Q: How does a binder grip a surface made mostly of polar and charged side chains, which water already solvates well? The site is on a Myb-like domain-containing protein from Kwoniella, and the binder is a 93-residue minibinder.

Target: MKRSLSDSPTPPPSTPKKSKAKNSAAQPATPTTTGSTWTNERKAVLARICIETAYKNMDWDKLAAETGMTEAQCKNQLTPGRNNLRKTVLDLFGK

Starting binder: SLKAKFDPKIRKALREIVEAIKKNGPNYVISQADLDKLYDLALKKMPNDEKIVRDFVLVVRDNQDEMFSKLAAGMSPKAVAEEEISYYVKIMQ

Computed backbone of the complex, before any changes:
């Protein structure tokens, strides 16, 4: 890189470089590397699975009591395909 | 089934709410009178299911921006209302 991501007082973004030498540059598209890192794409998958698992196993009465909202309102915030909390959270990571 | 309990009067009242959203634009707030009318019609059909009825009305209120977005994308008010009922039935089954 791009090892720098500060363009304000201490800018730069990062890209390391190319990892090892590059005689295999044609393979850098290899999406997986040894010791994969937490990309935003991977974080979005983790968050999605957490939301899906929580929805499936949710104690809706407890959630409703603690939020002060109804069970239906809580479900509405966590279902896919709506402009809701689930979408807001996943949009933070899926970009 | 729950879906069958949403009779034509309830569907018409919801469609009228959706029509008001379309007419008044993205900053419109559904009137409490319209929400109360929807509640009363639904409770009359489902008198032993007050929680289901109240939850439906609250979800409709909370989804106003979603319904406006679908209207802006070209869906008819009737189609938006029907989709909202189908959605509510799905999340409550």
């Amino acid at each position: 890189m791009k090892r720098s991501l500060s363009d304000s007082p201490t800018p730069p973004p990062s890209t390391p470089k190319k990892s090892k030498a590059k005689n295999s540059a044609a393979q850098p598209a290899t999406p997986t590397t040894t010791g994969s890192t937490w990309t935003n794409e991977r974080k979005a998958v983790l968050a999605r699975i957490c939301i899906e698992t929580a929805y499936k196993n949710m104690d809706w009465d407890k959630l409703a009591a603690e939020t002060g909202m109804t069970e239906a309102q809580c479900k509405n915030q966590l279902t896919p395909g709506r402009n809701n909390l689930r979408k807001t959270v996943l949009d933070l990571f899926g970009k | 089934s729950l879906k069958a309990k949403f009779d034509p009067k309830i569907r018409k009242a919801l469609r009228e709410i959706v029509e008001a959203i379309k007419k008044n634009g993205p900053n419109y707030v559904i009137s409490q009178a319209d929400l109360d009318k929807l509640y009363d019609l639904a409770l009359k059909k489902m008198p032993n299911d007050e929680k289901i009825v109240r939850d439906f009305v609250l979800v409709v209120r909370d989804n106003q921006d979603e319904m406006f977005s679908k209207l802006a994308a070209g869906m008819s008010p009737k189609a938006v209302a029907e989709e909202e009922i189908s959605y509510y039935v799905k999340i409550m089954q």

A: It has to repay the cost of displacing that water through hydrogen bonds, charge pairing and packing, here from its third and fourth helices. All structures and binding changes discussed are computed predictions, not measurements.

Q: Is the binder candidate with Leu58Phe, Asn63Lys and Glu66Thr enhancing, neutral or detrimental for affinity?

A: Strongly detrimental, by prediction. The original residues touch target Gln73, Asn76, Arg82 and Asn83, and the candidate has no reliable pose. Lysine may be repelled by target Arg82, but its effect is not isolated.

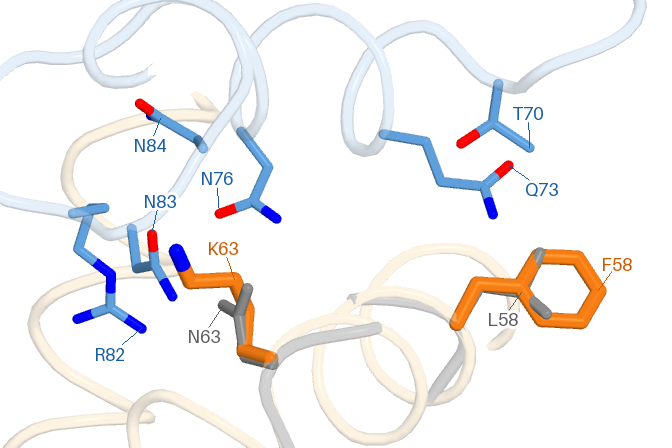
Leu58Phe and Asn63Lys on the earlier pose near target Gln73, Asn76 and Arg82, with old side chains gray, new ones orange and target residues blue. In every panel, a dashed line is a polar contact in that particular model; the text counts only contacts that most of the models share.

Q: Should Leu58Arg with Asp62Asn and Ile91Gly be avoided?

A: Yes, predicted binding drops sharply, and placement becomes uncertain. Binder Leu58 and Asp62 both engage target Gln73, while glycine has no side chain to replace isoleucine against target Lys75.

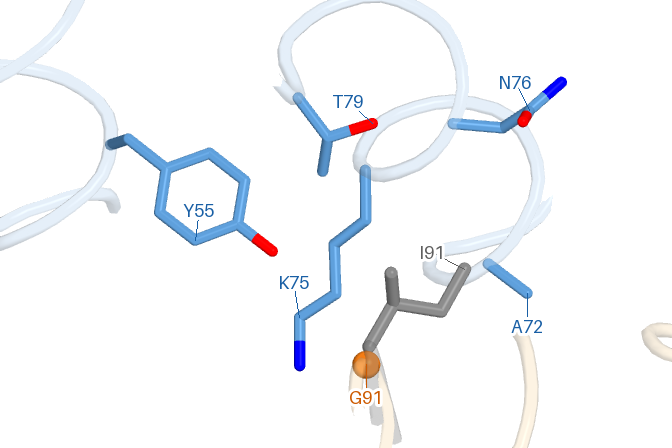
Ile91Gly on the earlier pose, near target Ala72, Lys75 and Asn76.

Q: Is Asp40Ala with Glu66Tyr and Ile91Leu a gain, a loss or neutral?

A: A large predicted gain, making this the best design so far. Binder Tyr66 gives up a hydrogen bond to the backbone of target Asn83 but still lies against target Arg82, whose flat, charged end suits an aromatic ring. Leucine keeps the contacts with target Lys75 and adds its neighbors Ala72 and Asn76. Binder Lys70 also no longer sits near the like charge of target Arg82. Position 40 makes no lasting contact, and no substitution can take sole credit.

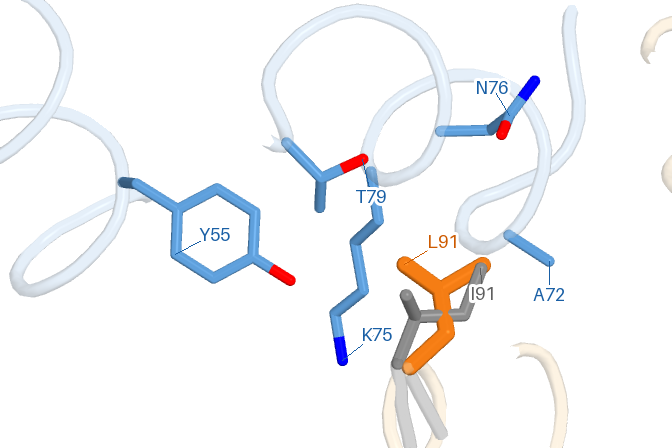
Ile91Leu beside target Ala72, Lys75 and Asn76.

Q: On that design, how would you classify Lys3Ala, Arg61Ile and Met67Ile?

A: Detrimental in the model. Of the original residues, only Arg61 even grazes the target, at Gln73, and binder Glu83 gains a salt bridge to target Arg82. The contacts do not explain the decline.

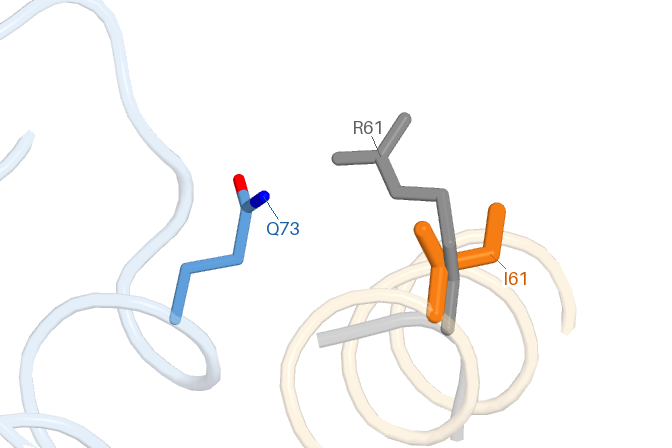
Arg61Ile near target Gln73.

Q: Should Arg61Ile and Met67Ile be avoided when joined by Ala20Ile instead?

A: No, predicted binding improves, and this becomes the best design so far. None of these isoleucines holds a target contact. An effect on the binder's own fold is possible, but the interface offers no explanation.

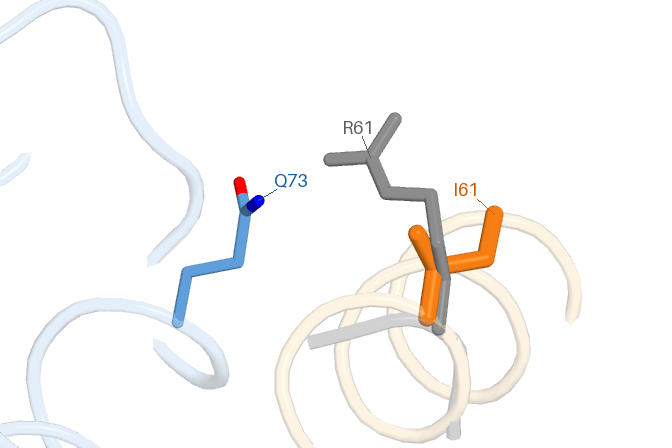
Arg61Ile with target Gln73.

Q: What label fits Asp62Asn, Glu84Asp and Leu91Tyr?

A: A large predicted loss, with no dependable pose. Binder Glu84 forms a salt bridge with target Arg82 that the shorter aspartate may struggle to make, and tyrosine may crowd leucine's place beside target Lys75.

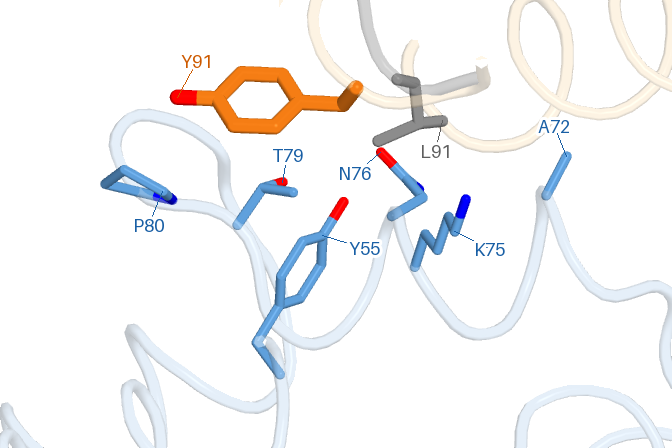
Leu91Tyr among target Ala72, Lys75, Asn76 and Thr79.

Q: How do Asp55Ile, Asp65Gln and Glu84Trp affect affinity?

A: They are predicted to be very detrimental. The originals make polar links to target Thr70, Asn83 and Arg82, respectively. The pose is unresolved, but isoleucine cannot supply a side-chain hydrogen bond, nor tryptophan a salt bridge.

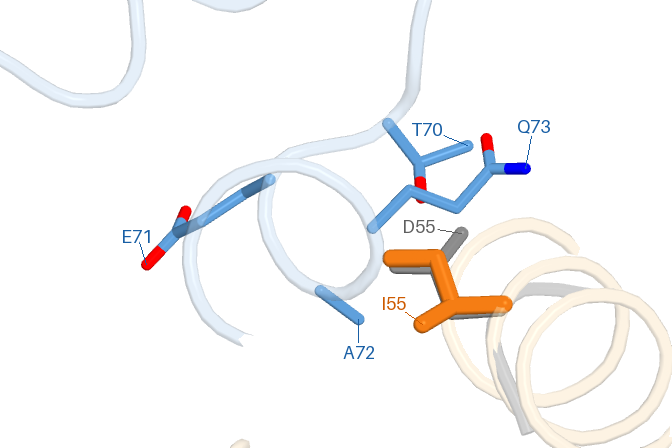
Asp55Ile overlaid on the earlier pose, near target Thr70 and Ala72.

Q: Should Asp55Thr alone be avoided?

A: Yes, modelled binding falls steeply. Threonine still rests against target Thr70 and Ala72 but loses the hydrogen bond to Thr70, and binder Met92 leaves target Ala72. This suggests that packing cannot replace aspartate's bond.

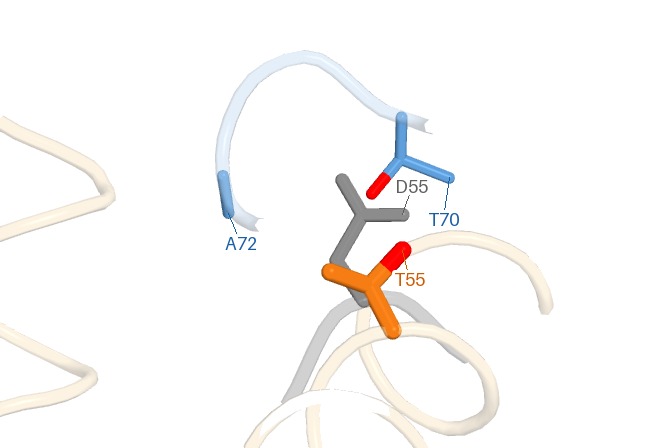
Asp55Thr beside target Thr70 and Ala72.

Q: Gain, loss or neutral for Tyr87Phe?

A: A predicted gain, carried forward as the best design so far. Removing the hydroxyl costs hydrogen bonds to target Asn76 and Thr79, yet the ring packs against both and against target Arg82. Binder Val59 now reaches target Gln73 and Asn76, and binder Tyr88 meets target Ala72, though some other contacts lapse. Perhaps the hydroxyl's bonds do not repay the cost of burying it.

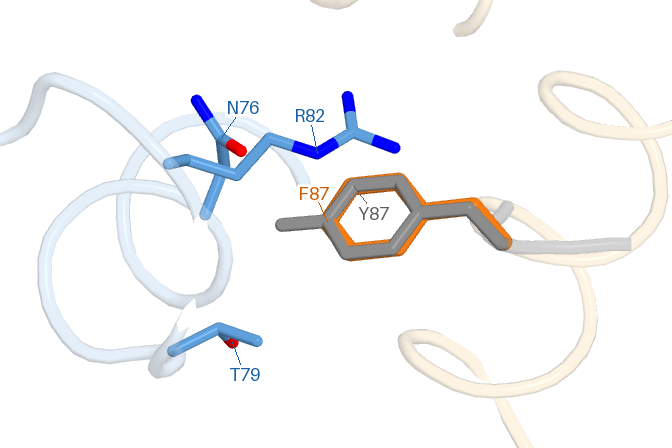
Tyr87Phe with target Asn76, Thr79 and Arg82.

Q: How would you classify Asp55Gln, Tyr66His and Phe87Trp?

A: Highly detrimental, as computed. Glutamine trades the hydrogen bond to target Thr70 for bonds to the nearby backbone, histidine stays on target Arg82, and tryptophan loses target Asn76, as does binder Val59. The new bonds apparently do not compensate.

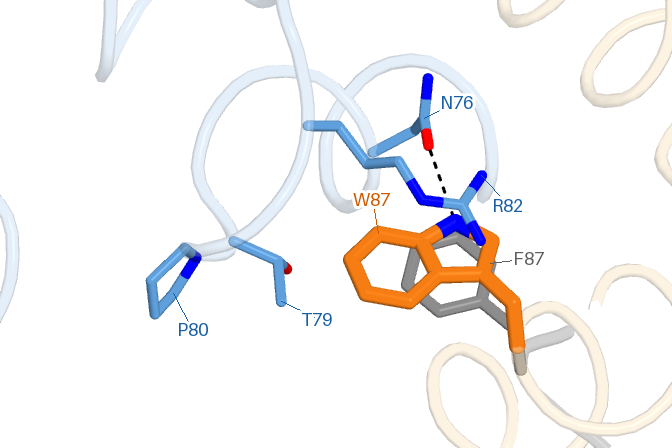
Phe87Trp near target Asn76, Thr79 and Arg82.

Q: Is Ile61Arg with Tyr66Asn and Leu91Ile a combination to avoid?

A: Yes, expected binding is much weaker. Asparagine bonds to the backbone of target Asn83 but offers target Arg82 no ring, and binder Lys70 again approaches that positive charge. Isoleucine at 91 picks up target Ala72 while losing target Asn76 and Thr79.

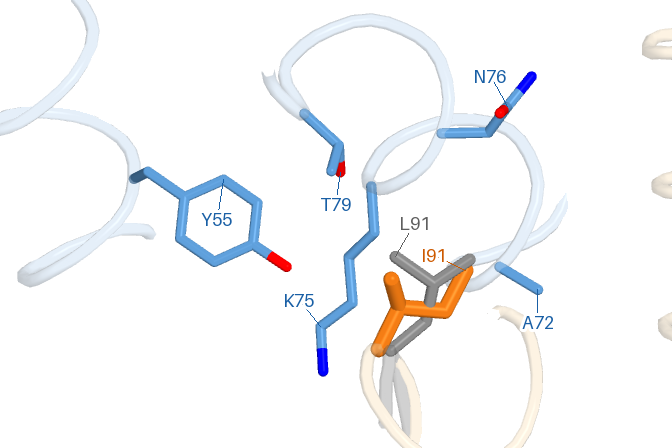
Leu91Ile beside target Ala72, Lys75, Asn76 and Thr79.

Q: Which label goes to Asp55Met, Tyr66Asp and Phe87Asp?

A: Loss, and a large one in the prediction. No pose is trustworthy, but the candidate lacks both the aspartate that bonds to target Thr70 and the rings that flank target Arg82.

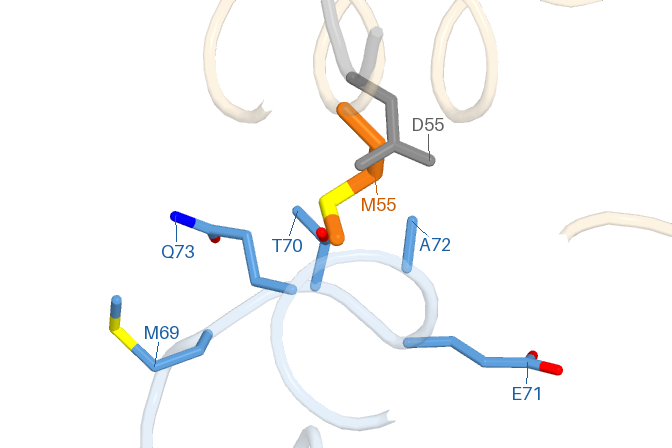
Asp55Met on the earlier pose, near target Thr70, Glu71 and Ala72.

Q: Are Asn63Leu, Phe87Tyr and Gln93Phe enhancing, neutral or detrimental?

A: Severely detrimental in the model, leaving the placement unclear. Leucine cannot reproduce the hydrogen bond from binder Asn63 to target Asn76, and tyrosine restores the less favored hydroxyl. Binder Gln93 has no stable contact to lose.

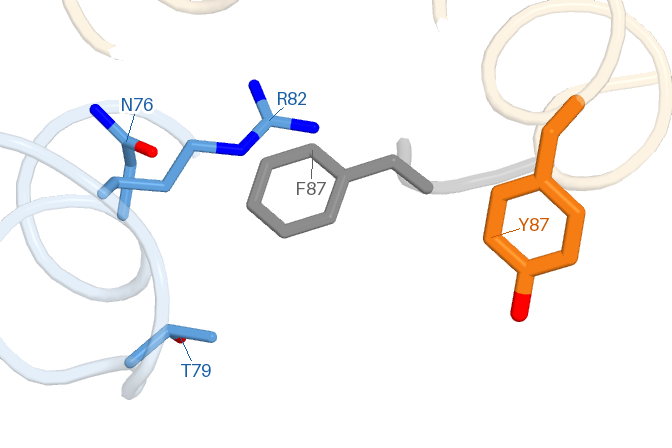
Phe87Tyr on the earlier pose, with target Asn76, Thr79 and Arg82.

Q: Should Asp55Val with Tyr66Arg and Glu84Ala be avoided?

A: Yes, computed binding drops greatly, with no settled pose. Valine cannot hydrogen-bond to target Thr70 as aspartate does. The other substitutions remove target Arg82's acidic partner and swap its aromatic neighbor for a positive charge, plausibly causing repulsion.

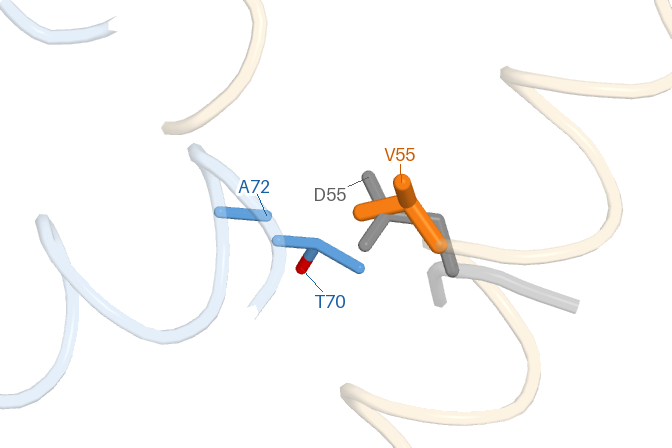
Asp55Val overlaid on the earlier pose, beside target Thr70 and Ala72.

Q: How would you label Val59Ile, Asn63Ser and Tyr88Gly?

A: A heavy predicted loss, without a reliable pose. The original residues cover target Ala72, Gln73, Asn76 and Arg82. Serine may be too short to bond to target Asn76, and glycine may loosen the binder's fourth helix.

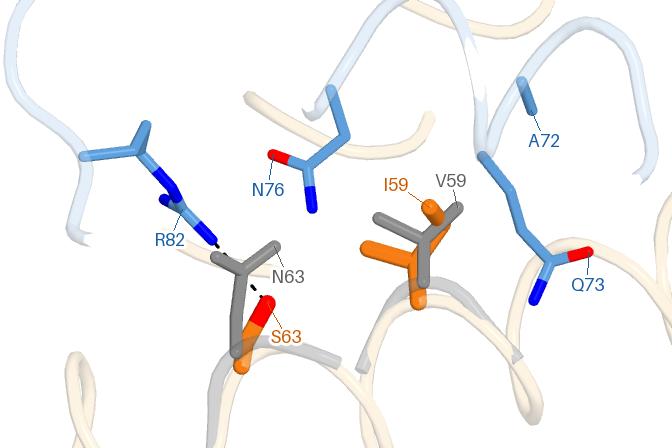
Val59Ile and Asn63Ser with target Ala72, Gln73, Asn76 and Arg82.

Q: What is the effect of Lys9Ser, Tyr88Phe and Leu91Ile?

A: Detrimental, by prediction. Binder position 9 makes no lasting contact, and isoleucine keeps leucine's partners here. However, binder Phe88 only brushes target Ala72, and binder Val59 and Met92 lose target Gln73 and Glu71, respectively, suggesting looser packing.

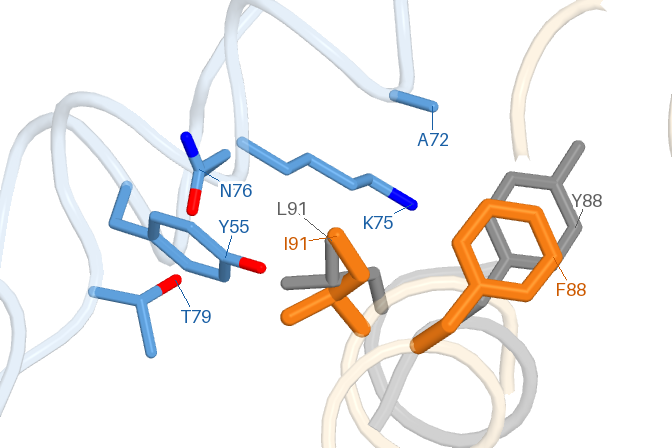
Leu91Ile and Tyr88Phe near target Ala72, Lys75 and Asn76.

Q: Should a designer avoid Leu58Gln with Asp65Thr and Leu91Asp?

A: Yes, predicted binding is far weaker and the pose uncertain. Both leucines, which lie against target residues including Gln73 and Lys75, become polar groups that are costlier to bury. Binder Asp65's hydrogen bond to target Asn83 may go too.

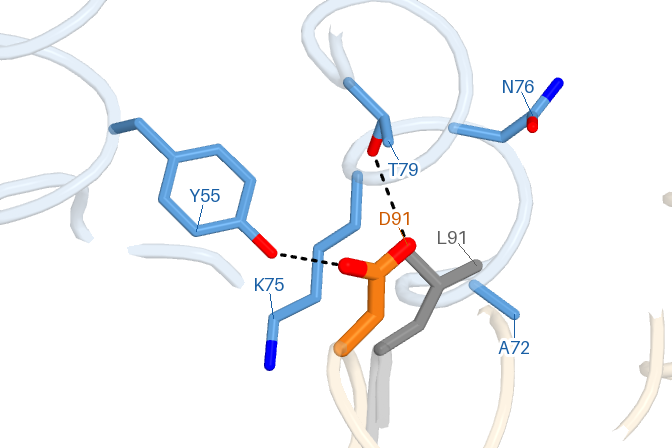
Leu91Asp among target Lys75, Asn76 and Thr79.

Q: Are Asn63Asp, Glu84Tyr and Phe87Asp a gain, a loss or neutral?

A: A large computed loss, with no convincing placement. All three original residues touch target Arg82. Nearby acids apparently cannot stand in for that arrangement of salt bridge and packing.

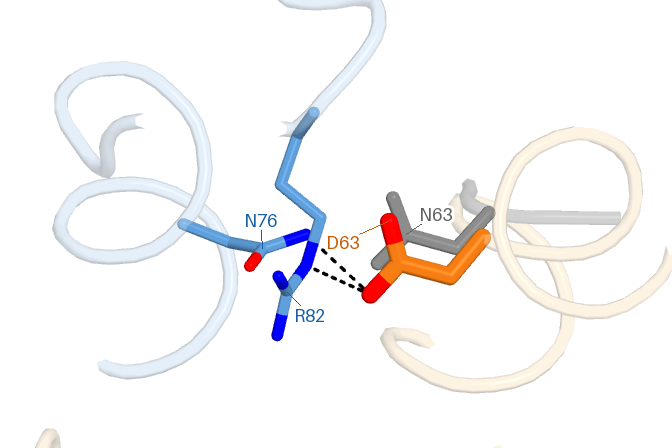
Asn63Asp near target Asn76 and Arg82.

Q: How would you classify Leu91Glu alone?

A: Strongly detrimental in the prediction. Glutamate keeps only target Thr79, losing the packing against target Lys75 and Asn76 and the backbone hydrogen bond with that lysine. No salt bridge appears, so this spot seems to prefer a nonpolar partner despite the lysine's charge.

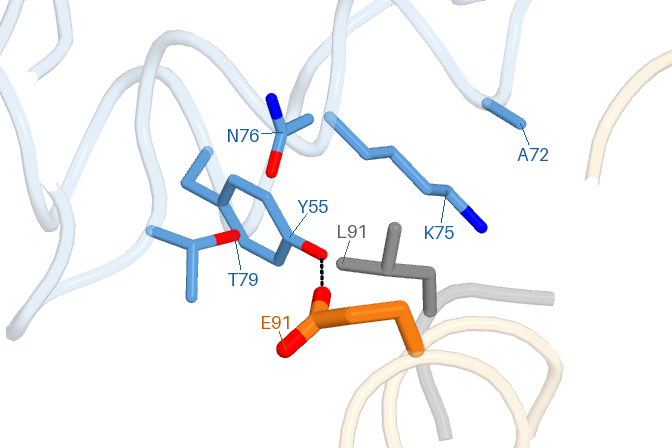
Leu91Glu beside target Lys75, Asn76 and Thr79.

Q: Which design is best overall?

A: The one carrying Ala20Ile, Asp40Ala, Arg61Ile, Glu66Tyr, Met67Ile, Tyr87Phe and Ile91Leu. It is predicted to bind far better than the start, with a confidently modelled interface.

Final binder: SLKAKFDPKIRKALREIVEIIKKNGPNYVISQADLDKLYALALKKMPNDEKIVRDFVLVVIDNQDYIFSKLAAGMSPKAVAEEEISFYVKLMQ

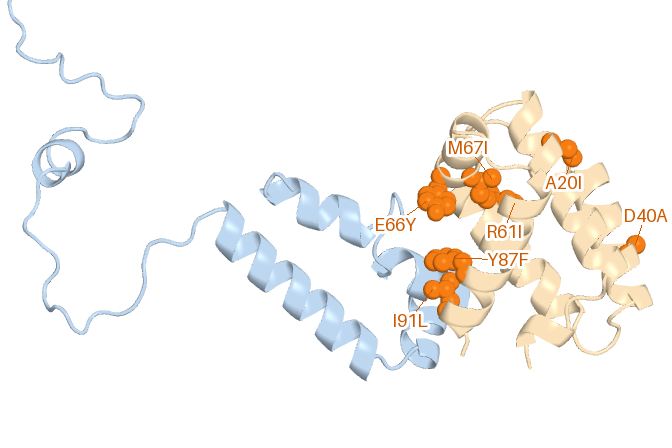
The final complex, with the target pale blue, the binder pale orange and side chains that differ from the start as orange spheres.

Q: What does this target want from a binder?

A: The predictions favor nonpolar packing among well-placed polar links. Around target Arg82, they favor the binder's aromatic Tyr66 and Phe87, plus Glu84 for a salt bridge. Along the target helix from Glu71 to Asn76, they favor packing by binder Leu58, Val59, Tyr88, Leu91 and Met92. Binder Asp55, Asp62, Asn63 and Asp65 supply hydrogen bonds to target Thr70, Gln73, Asn76 and Asn83, respectively.

Single substitutions give the clearest advice: aspartate over threonine at binder position 55, phenylalanine over tyrosine at 87, and leucine over glutamate at 91. More tentatively, the combined substitutions argue against adding positive charge near target Arg82, removing its salt bridge, or replacing packing side chains with acids or glycine.